The binder covers a patch of strands and an adjoining proline- and methionine-bearing loop on 6-carboxy-5,6,7,8-tetrahydropterin synthase from Lactobacillales. It is an 84-residue minibinder that meets this surface with its second and third helices. None of these binders has been made or assayed, so all structures and outcomes are predictions.

Target sequence: MNLVGTYHLKYYIHASHAIRWENGEGDEHAHSWEIAVEFRSTNENMIVFDKIESSLDDLFKAYSGKFLNTVEPFTTIDPTLENITKFFFTLVEKQILPMHAQLNKIELGESPMRFYYVTRDDMSGE

Starting binder: MSEYDYLVLRVQDLIRQMRALGMHRLADFTARFLRQVRKLYGSTDDPGLRRSLIEELAHEVADMEQEIAEERQYQAKFGHPHEQ

A model of the two together, with the target as the first chain:
């Protein structure tokens, strides 16, 4: 039987960032970030959901408690909502593909009123 | 009443106002946000982290009040929720 559904996982980290101005950095602000991860199985007989779930938990925890401006790649790339989301997409995609999962979407919430997402199509060329 | 307790109660009230206005998506996001803040606040003894969470709550209350005020103004003018 083919699996056609999408797995949806949510993670939460508390981290701060400061947006850079032409003359320096702005004020440091902390957020309770909501990370929504959507993926599909590339091999229904090989996928082990619990291992994917715990692997992503470990991956995101590396950013919790951090001032993101001090963490690569945000030492040079501005840690905007959009840039963090795109980075998390590349990071998660690389992590889970060998685990028989294809990443479809990352959505990142900086606050209840400010969300940004990218899909596999968005991150891919035509 | 502590500043933290006050802000939690304020956010809960704002969620009720959002639902009464039909702002169900924002109410749902705010409920999840509050749940995570309370979980983290209750699980840490770090006063710096607790202070950070209080400041985050205060900032979000101000933003939510503005969003609700804008929706109330919209409904007063057009007679229906923004998302109709």
């Amino acid at each position: 039987m083919n699996l056609v559904g999408t797995y949806h996982l949510k993670y939460y980290i508390h981290a701060s960032h400061a947006i850079r101005w032409e003359n320096g950095e702005g004020d440091e602000h902390a957020h309770s970030w909501e990370i929504a991860v959507e993926f599909r199985s590339t091999n229904e007989n090989m996928i082990v959901f619990d291992k994917i779930e715990s692997s992503l938990d470990d991956l995101f925890k590396a950013y919790s408690g951090k001032f993101l401006n001090t963490v690569e790649p945000f030492t040079t790339i501005d840690p905007t909502l959009e840039n963090i989301t795109k980075f998390f997409f590349t990071l998660v995609e690389k992590q889970i593909l060998p685990m028989h999962a294809q990443l479809n979407k990352i959505e990142l919430g900086e606050s209840p009123m400010r969300f940004y997402y990218v899909t596999r199509d968005d991150m891919s060329g035509e | 009443m502590s500043e933290y307790d006050y802000l939690v109660l304020r956010v809960q009230d704002l969620i009720r106002q959002m639902r009464a206005l039909g702002m169900h998506r924002l109410a749902d996001f705010t409920a999840r946000f509050l749940r995570q803040v309370r979980k983290l606040y209750g699980s840490t003894d770090d006063p710096g982290l607790r202070r950070s969470l209080i400041e985050e709550l205060a900032h979000e209350v101000a933003d939510m009040e503005q969003e609700i005020a804008e929706e109330r103004q919209y409904q007063a003018k057009f007679g229906h929720p923004h998302e109709q």

Each variant edits the incumbent, the best binder so far, and is compared with it.

What does T30I/D63K do, given that binder Thr30 only grazes target Pro112 and binder Asp63 only grazes target Met113? The variant greatly underperforms the start in silico and has no reliable pose. Lysine might be repelled by nearby target Arg114, but neither edit is isolated.

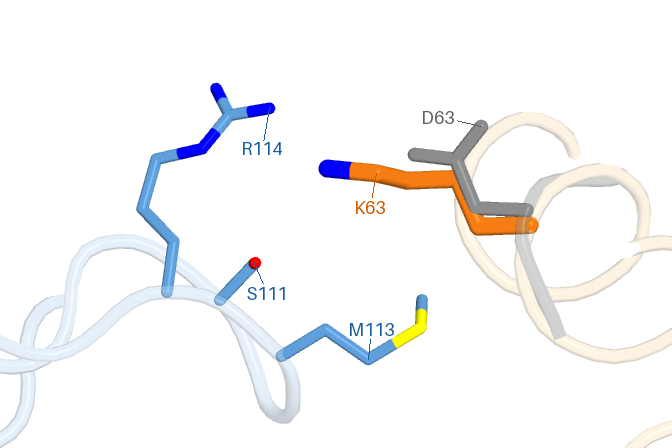
D63K, laid onto the incumbent's pose near target Met113 and Arg114, with the old side chain gray, the new one orange and target residues blue. Only one of the repeated predictions is pictured each time, with dashes for its possible hydrogen bonds; the text counts only contacts that most of the models share.

How does R32D/E56T fare? Binder Arg32 forms a salt bridge with target Glu34, close to the like-charged target Lys10. Binder Glu56 rests against target His31 and Ser32, hydrogen-bonding to the serine's side chain and backbone. In silico the pair underperforms by far, and its placement is uncertain. Aspartate would face another acid, and threonine may be too short for those bonds.

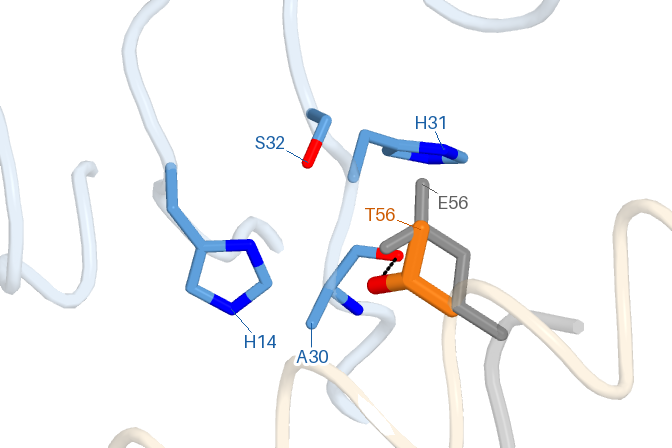
E56T beside target His14, His31 and Ser32.

What about E56N/M64I, which changes the same glutamate along with binder Met64, at the fringe of target Pro112 and Met113? It underperforms heavily in silico, with no dependable pose. Asparagine can form hydrogen bonds but lacks glutamate's reach and charge, which may account for part of the loss.

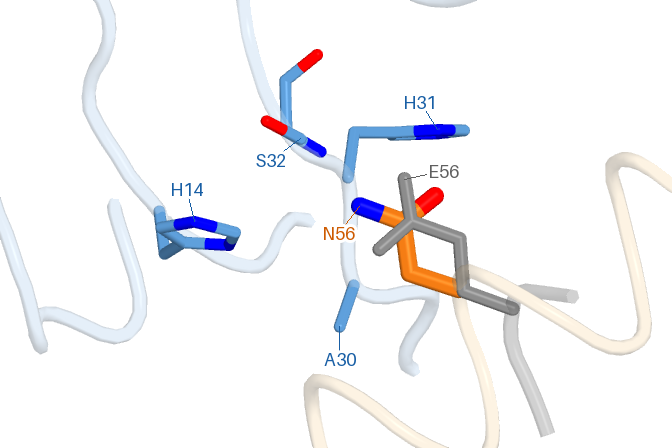
E56N beside target His14, His31 and Ser32.

What follows from F29Y/Q36E, where binder Phe29 lies on target Pro112 and Phe115, and binder Gln36 on target Tyr12? This variant underperforms by a wide margin in silico and cannot be placed with confidence. Burying either a new hydroxyl or a new charge could be costly.

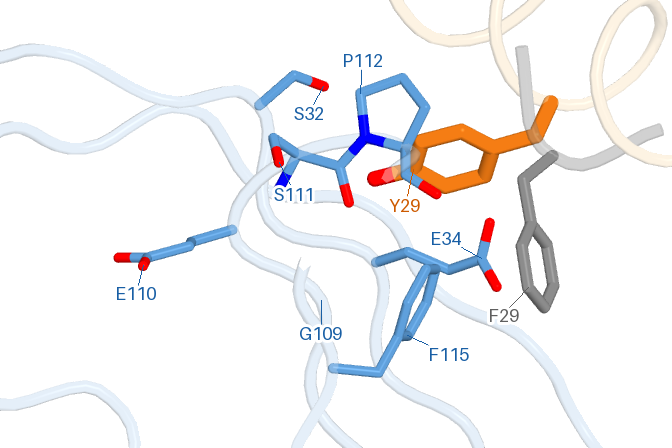
F29Y among target Glu34, Pro112 and Phe115.

How does Q36F compare, replacing only the glutamine against target Tyr12? It outperforms the start in silico and becomes the incumbent. Binder Phe36 keeps that contact and extends to target Ile13, His14 and Ser32. The broad, nonpolar ring probably covers these strands better than a polar amide does.

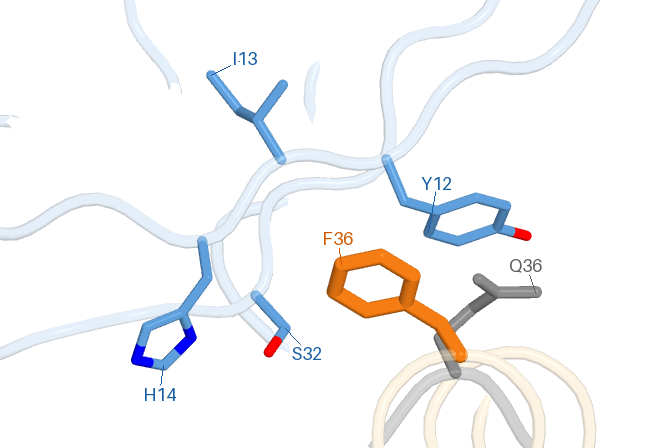
Q36F against target Tyr12, Ile13, His14 and Ser32.

What happens with L26I/L53Y, when binder Leu26 sits on target Pro112 and Met113, and binder Leu53 on target His14? In silico it greatly underperforms the incumbent, and no trustworthy pose emerges. Isoleucine branches closer to the backbone and tyrosine adds bulk, so either might spoil the fit.

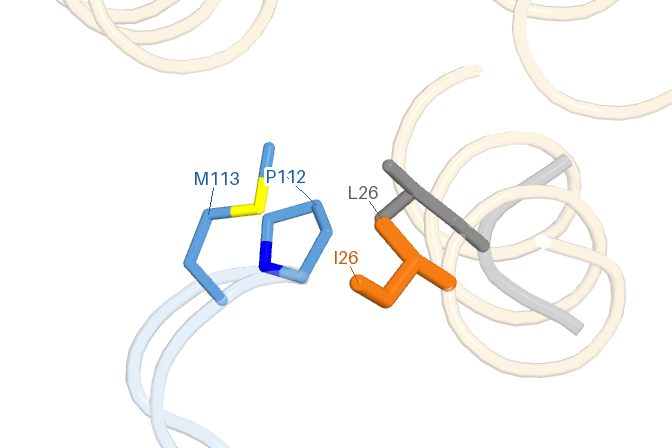
L26I next to target Pro112 and Met113.

What does L53Y do alone, at the leucine touching target His14? It underperforms severely in silico. Binder Tyr53 still meets the histidine, and binder Asp63 gains a salt bridge to target Arg114. However, binder Phe33 loses target Ser32, and binder Phe36 loses target Ile13 and His14. The larger ring on helix 3 seems to push helix 2 off part of the strand surface.

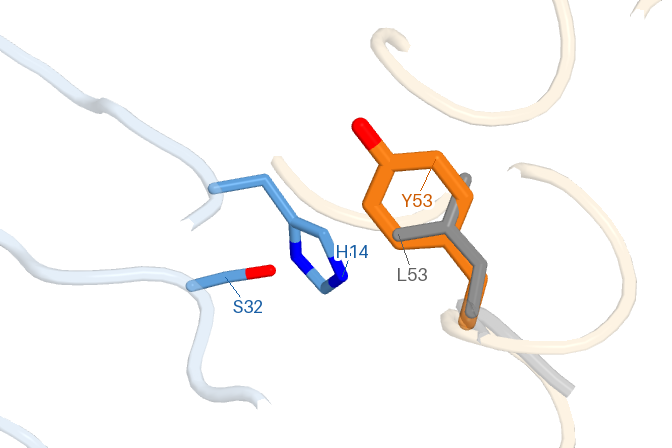
L53Y near target His14 and Ser32.

Where does R32M/V37M land, replacing the arginine paired with target Glu34 and a binder valine that skims target Ser32? It underperforms by a long way in silico. Without a credible pose, contacts cannot show whether the lost charge or the longer side chain at binder position 37 matters.

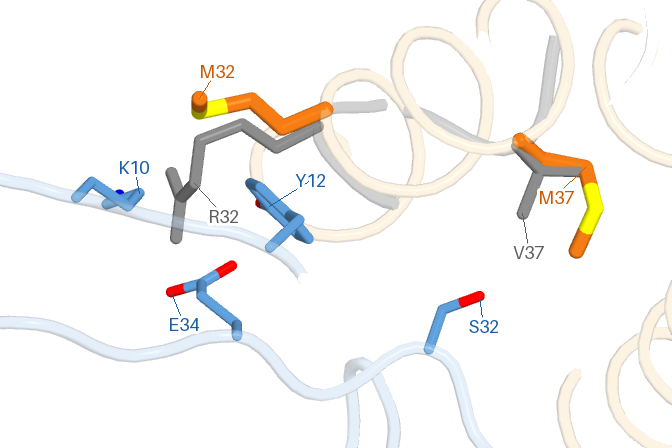
R32M/V37M near target Lys10, Tyr12, Ser32 and Glu34.

And F33N/D63K? In the incumbent, binder Phe33 presses on target Ser32 and Pro112, while binder Asp63 now leans on target Met113. The variant underperforms sharply in silico, its pose unresolved. Losing the ring against the proline is a plausible cause, though the charge reversal may contribute.

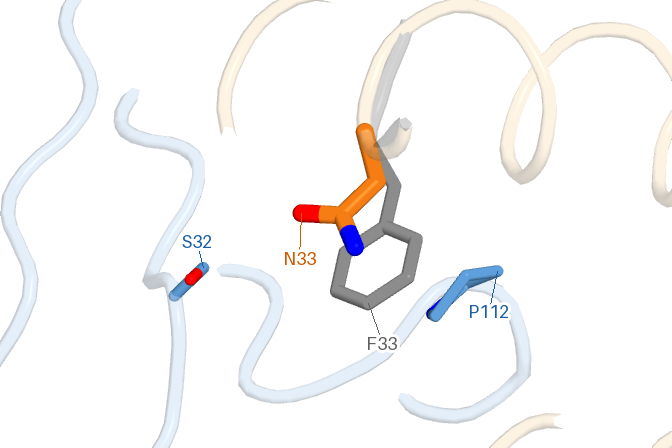
F33N, laid onto the incumbent's pose by target Ser32 and Pro112.

What comes of L26S/L53F, at the binder leucines that meet target Pro112 and Met113, and target His14, respectively? In silico the pair underperforms greatly. Binder Ser26 holds only the methionine, and binder Phe53 stays on the histidine. Binder Phe29 and Glu60 gain contacts, but binder Leu40 leaves target His14 and binder Asp63 leaves target Met113. Thinner cover on the loop and crowding at the histidine could both be at work.

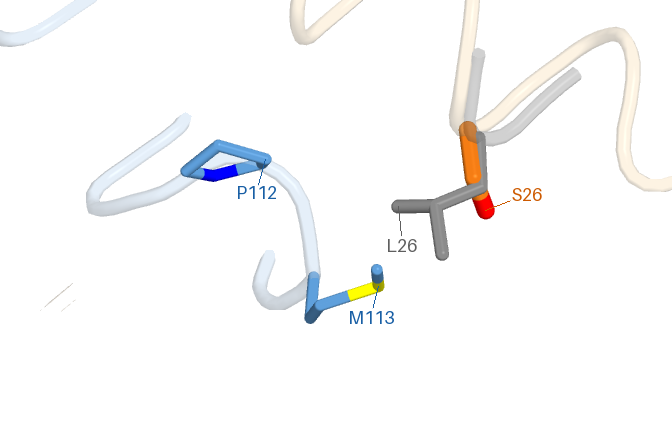
L26S next to target Pro112 and Met113.

How does R32M/F33W fare, changing the arginine between target Lys10 and Glu34 and the ring on target Ser32 and Pro112? It outperforms the incumbent in silico, and both edits join Q36F. Binder Met32 merely brushes target Tyr12, while binder Trp33 lies on target Pro112. The wider ring may suit the proline, and shedding repulsion from the lysine may offset the lost salt bridge, but the credit cannot be divided.

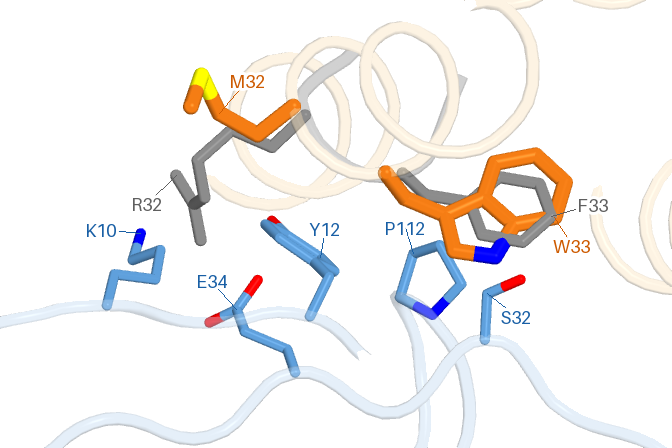
R32M/F33W among target Lys10, Tyr12, Glu34 and Pro112.

What is the effect of L40S/L49F, at two binder leucines that flank target His14? The variant underperforms in silico. Binder Phe49 keeps the contact, whereas binder Ser40 has no lasting partner on the target. The histidine may prefer a fuller nonpolar surround.

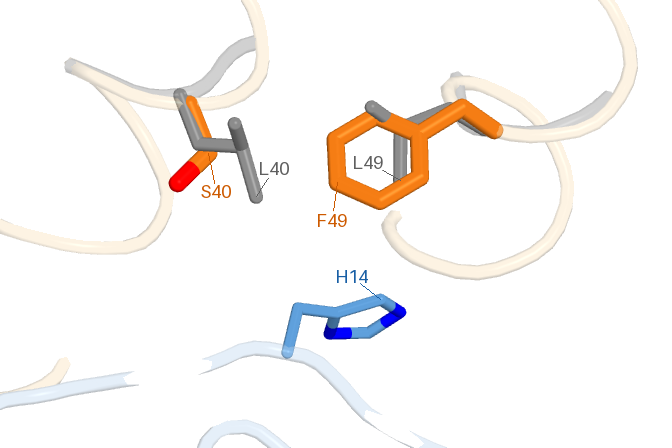
L40S/L49F around target His14.

What about F36W/L49T, with binder Phe36 spanning target Tyr12, Ile13, His14 and Ser32, and binder Leu49 on that histidine? In silico it underperforms the incumbent. Binder Trp36 reaches the same residues, but binder Thr49 makes no stable contact. Lost leucine packing is one likely reason, although the larger ring could also cost something.

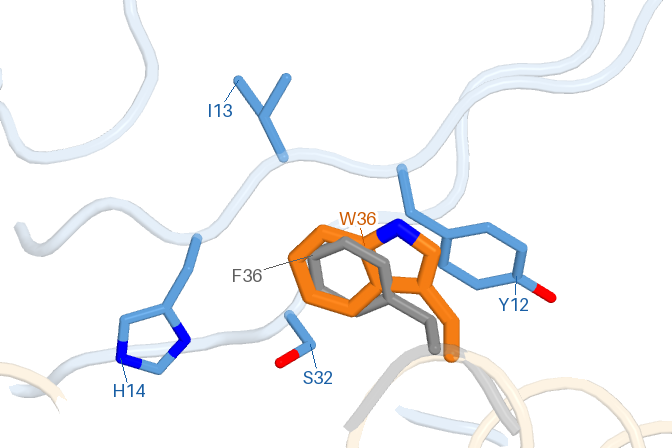
F36W against target Tyr12, Ile13, His14 and Ser32.

How does F36Y compare, adding a hydroxyl to the ring that spans those strands? It runs about level in silico, so the incumbent stays. Binder Tyr36 exchanges packing on target His14 for a hydrogen bond to its backbone, and binder Met64 settles against target Met113. Gains and losses may roughly cancel.

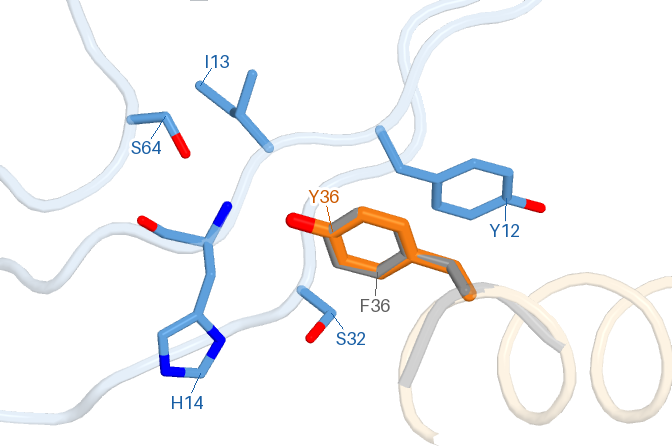
F36Y near target Tyr12, Ile13, His14 and Ser32.

What does D63S do to the aspartate resting on target Met113? It makes little difference in silico and is not kept. Binder Ser63 maintains the contact, suggesting that a negative charge is dispensable here.

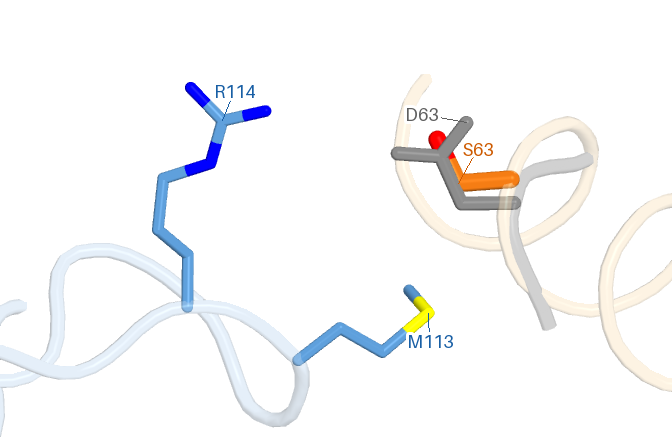
D63S beside target Met113 and Arg114.

Where does M32R/M64L land, given that binder Met32 lightly touches target Tyr12 and binder Met64 does the same to target Met113? It underperforms in silico. Binder Arg32 regains its salt bridge to target Glu34, along with its proximity to target Lys10. Binder Leu64 remains marginal, and binder Glu60 picks up target Pro112. These contacts do not clearly explain the decline.

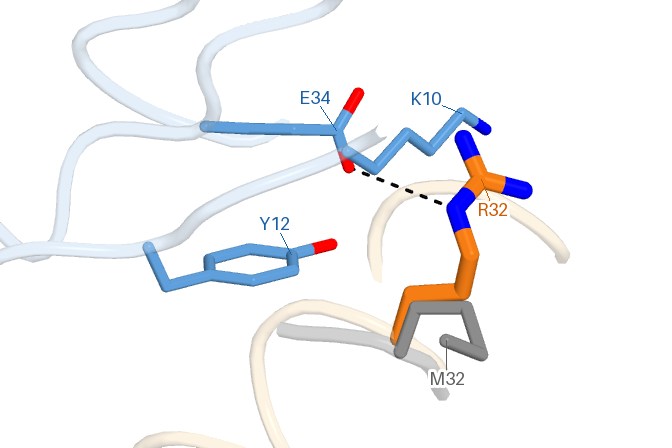
M32R near target Lys10, Tyr12 and Glu34.

What happens with L26V/L53G, at the binder leucine on target Pro112 and Met113 and the one on target His14? The variant underperforms drastically in silico and lacks a convincing pose. Both edits remove nonpolar surface, and glycine may also loosen helix 3.

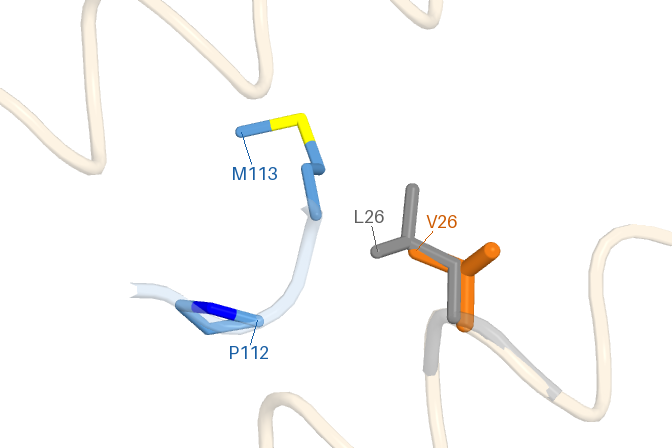
L26V, laid onto the incumbent's pose by target Pro112 and Met113.

And F29A/M32R, which changes the ring on target Pro112 and Phe115 and the methionine grazing target Tyr12? In silico it outperforms the incumbent, and both edits are carried forward. Binder Ala29 still touches both of the ring's partners, and binder Arg32 pairs with target Glu34 near target Lys10. Alanine may let the helix sit more snugly or give the arginine room. That would fit arginine's mixed results, though neither edit is tested alone.

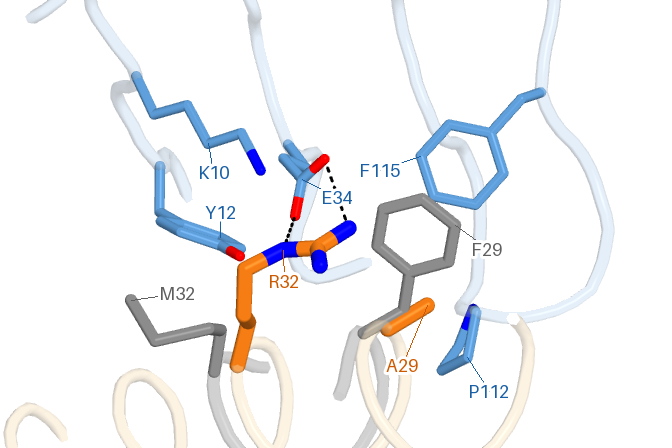
F29A/M32R among target Lys10, Glu34, Pro112 and Phe115.

What does F36Y do in this setting, where binder Phe36 still covers target Tyr12, Ile13, His14 and Ser32? It roughly ties in silico, and phenylalanine stays. A backbone hydrogen bond again replaces packing on target His14, apparently an even trade.

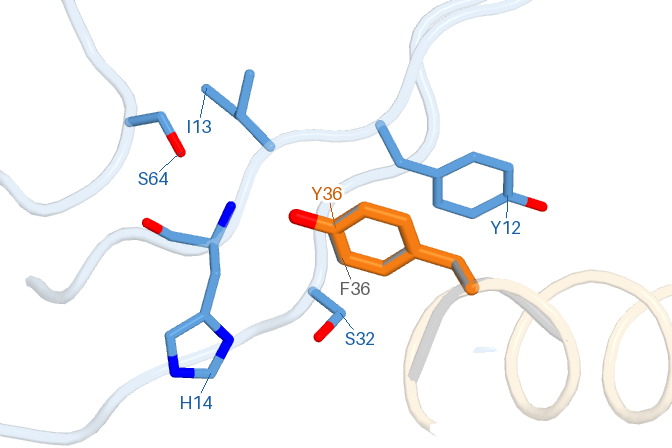
F36Y beside target Tyr12, Ile13, His14 and Ser32.

The best design overall carries F29A/F33W/Q36F, with binder Arg32 as it began. It far outperforms the start in silico, and its interface is predicted with confidence.

Final binder: MSEYDYLVLRVQDLIRQMRALGMHRLADATARWLRFVRKLYGSTDDPGLRRSLIEELAHEVADMEQEIAEERQYQAKFGHPHEQ

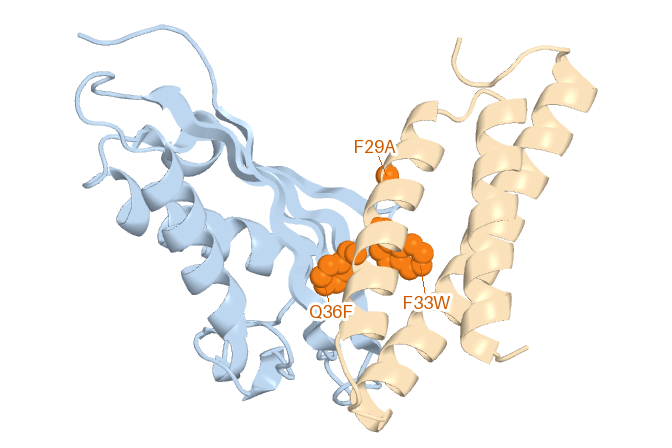
The final complex, with the target pale blue, the binder pale orange and side chains that differ from the start as orange spheres.

On binder helix 2, the predictions favor phenylalanine or tyrosine at position 36, spread over the strands around target Tyr12. At the target's Pro112 loop, they favor binder Leu26 with a small Ala29 and a large Trp33, although this evidence comes from paired edits. Binder Arg32 can bridge to target Glu34, but its value seems to depend on its neighbors.

Around target His14, the predictions favor leucines at binder positions 40, 49 and 53, together with hydrogen bonds. In the final model binder Ser52 and Glu56 both bond to that histidine, and the glutamate also holds target Ser32. Binder Asp63 and Glu67 rest on target Met113, where serine serves about as well as the aspartate.

The clearest thing to avoid is tyrosine at binder position 53. Paired edits also argue, less directly, against shortening binder Glu56, shrinking the interface leucines, removing the ring at binder position 33 or placing lysine at binder position 63.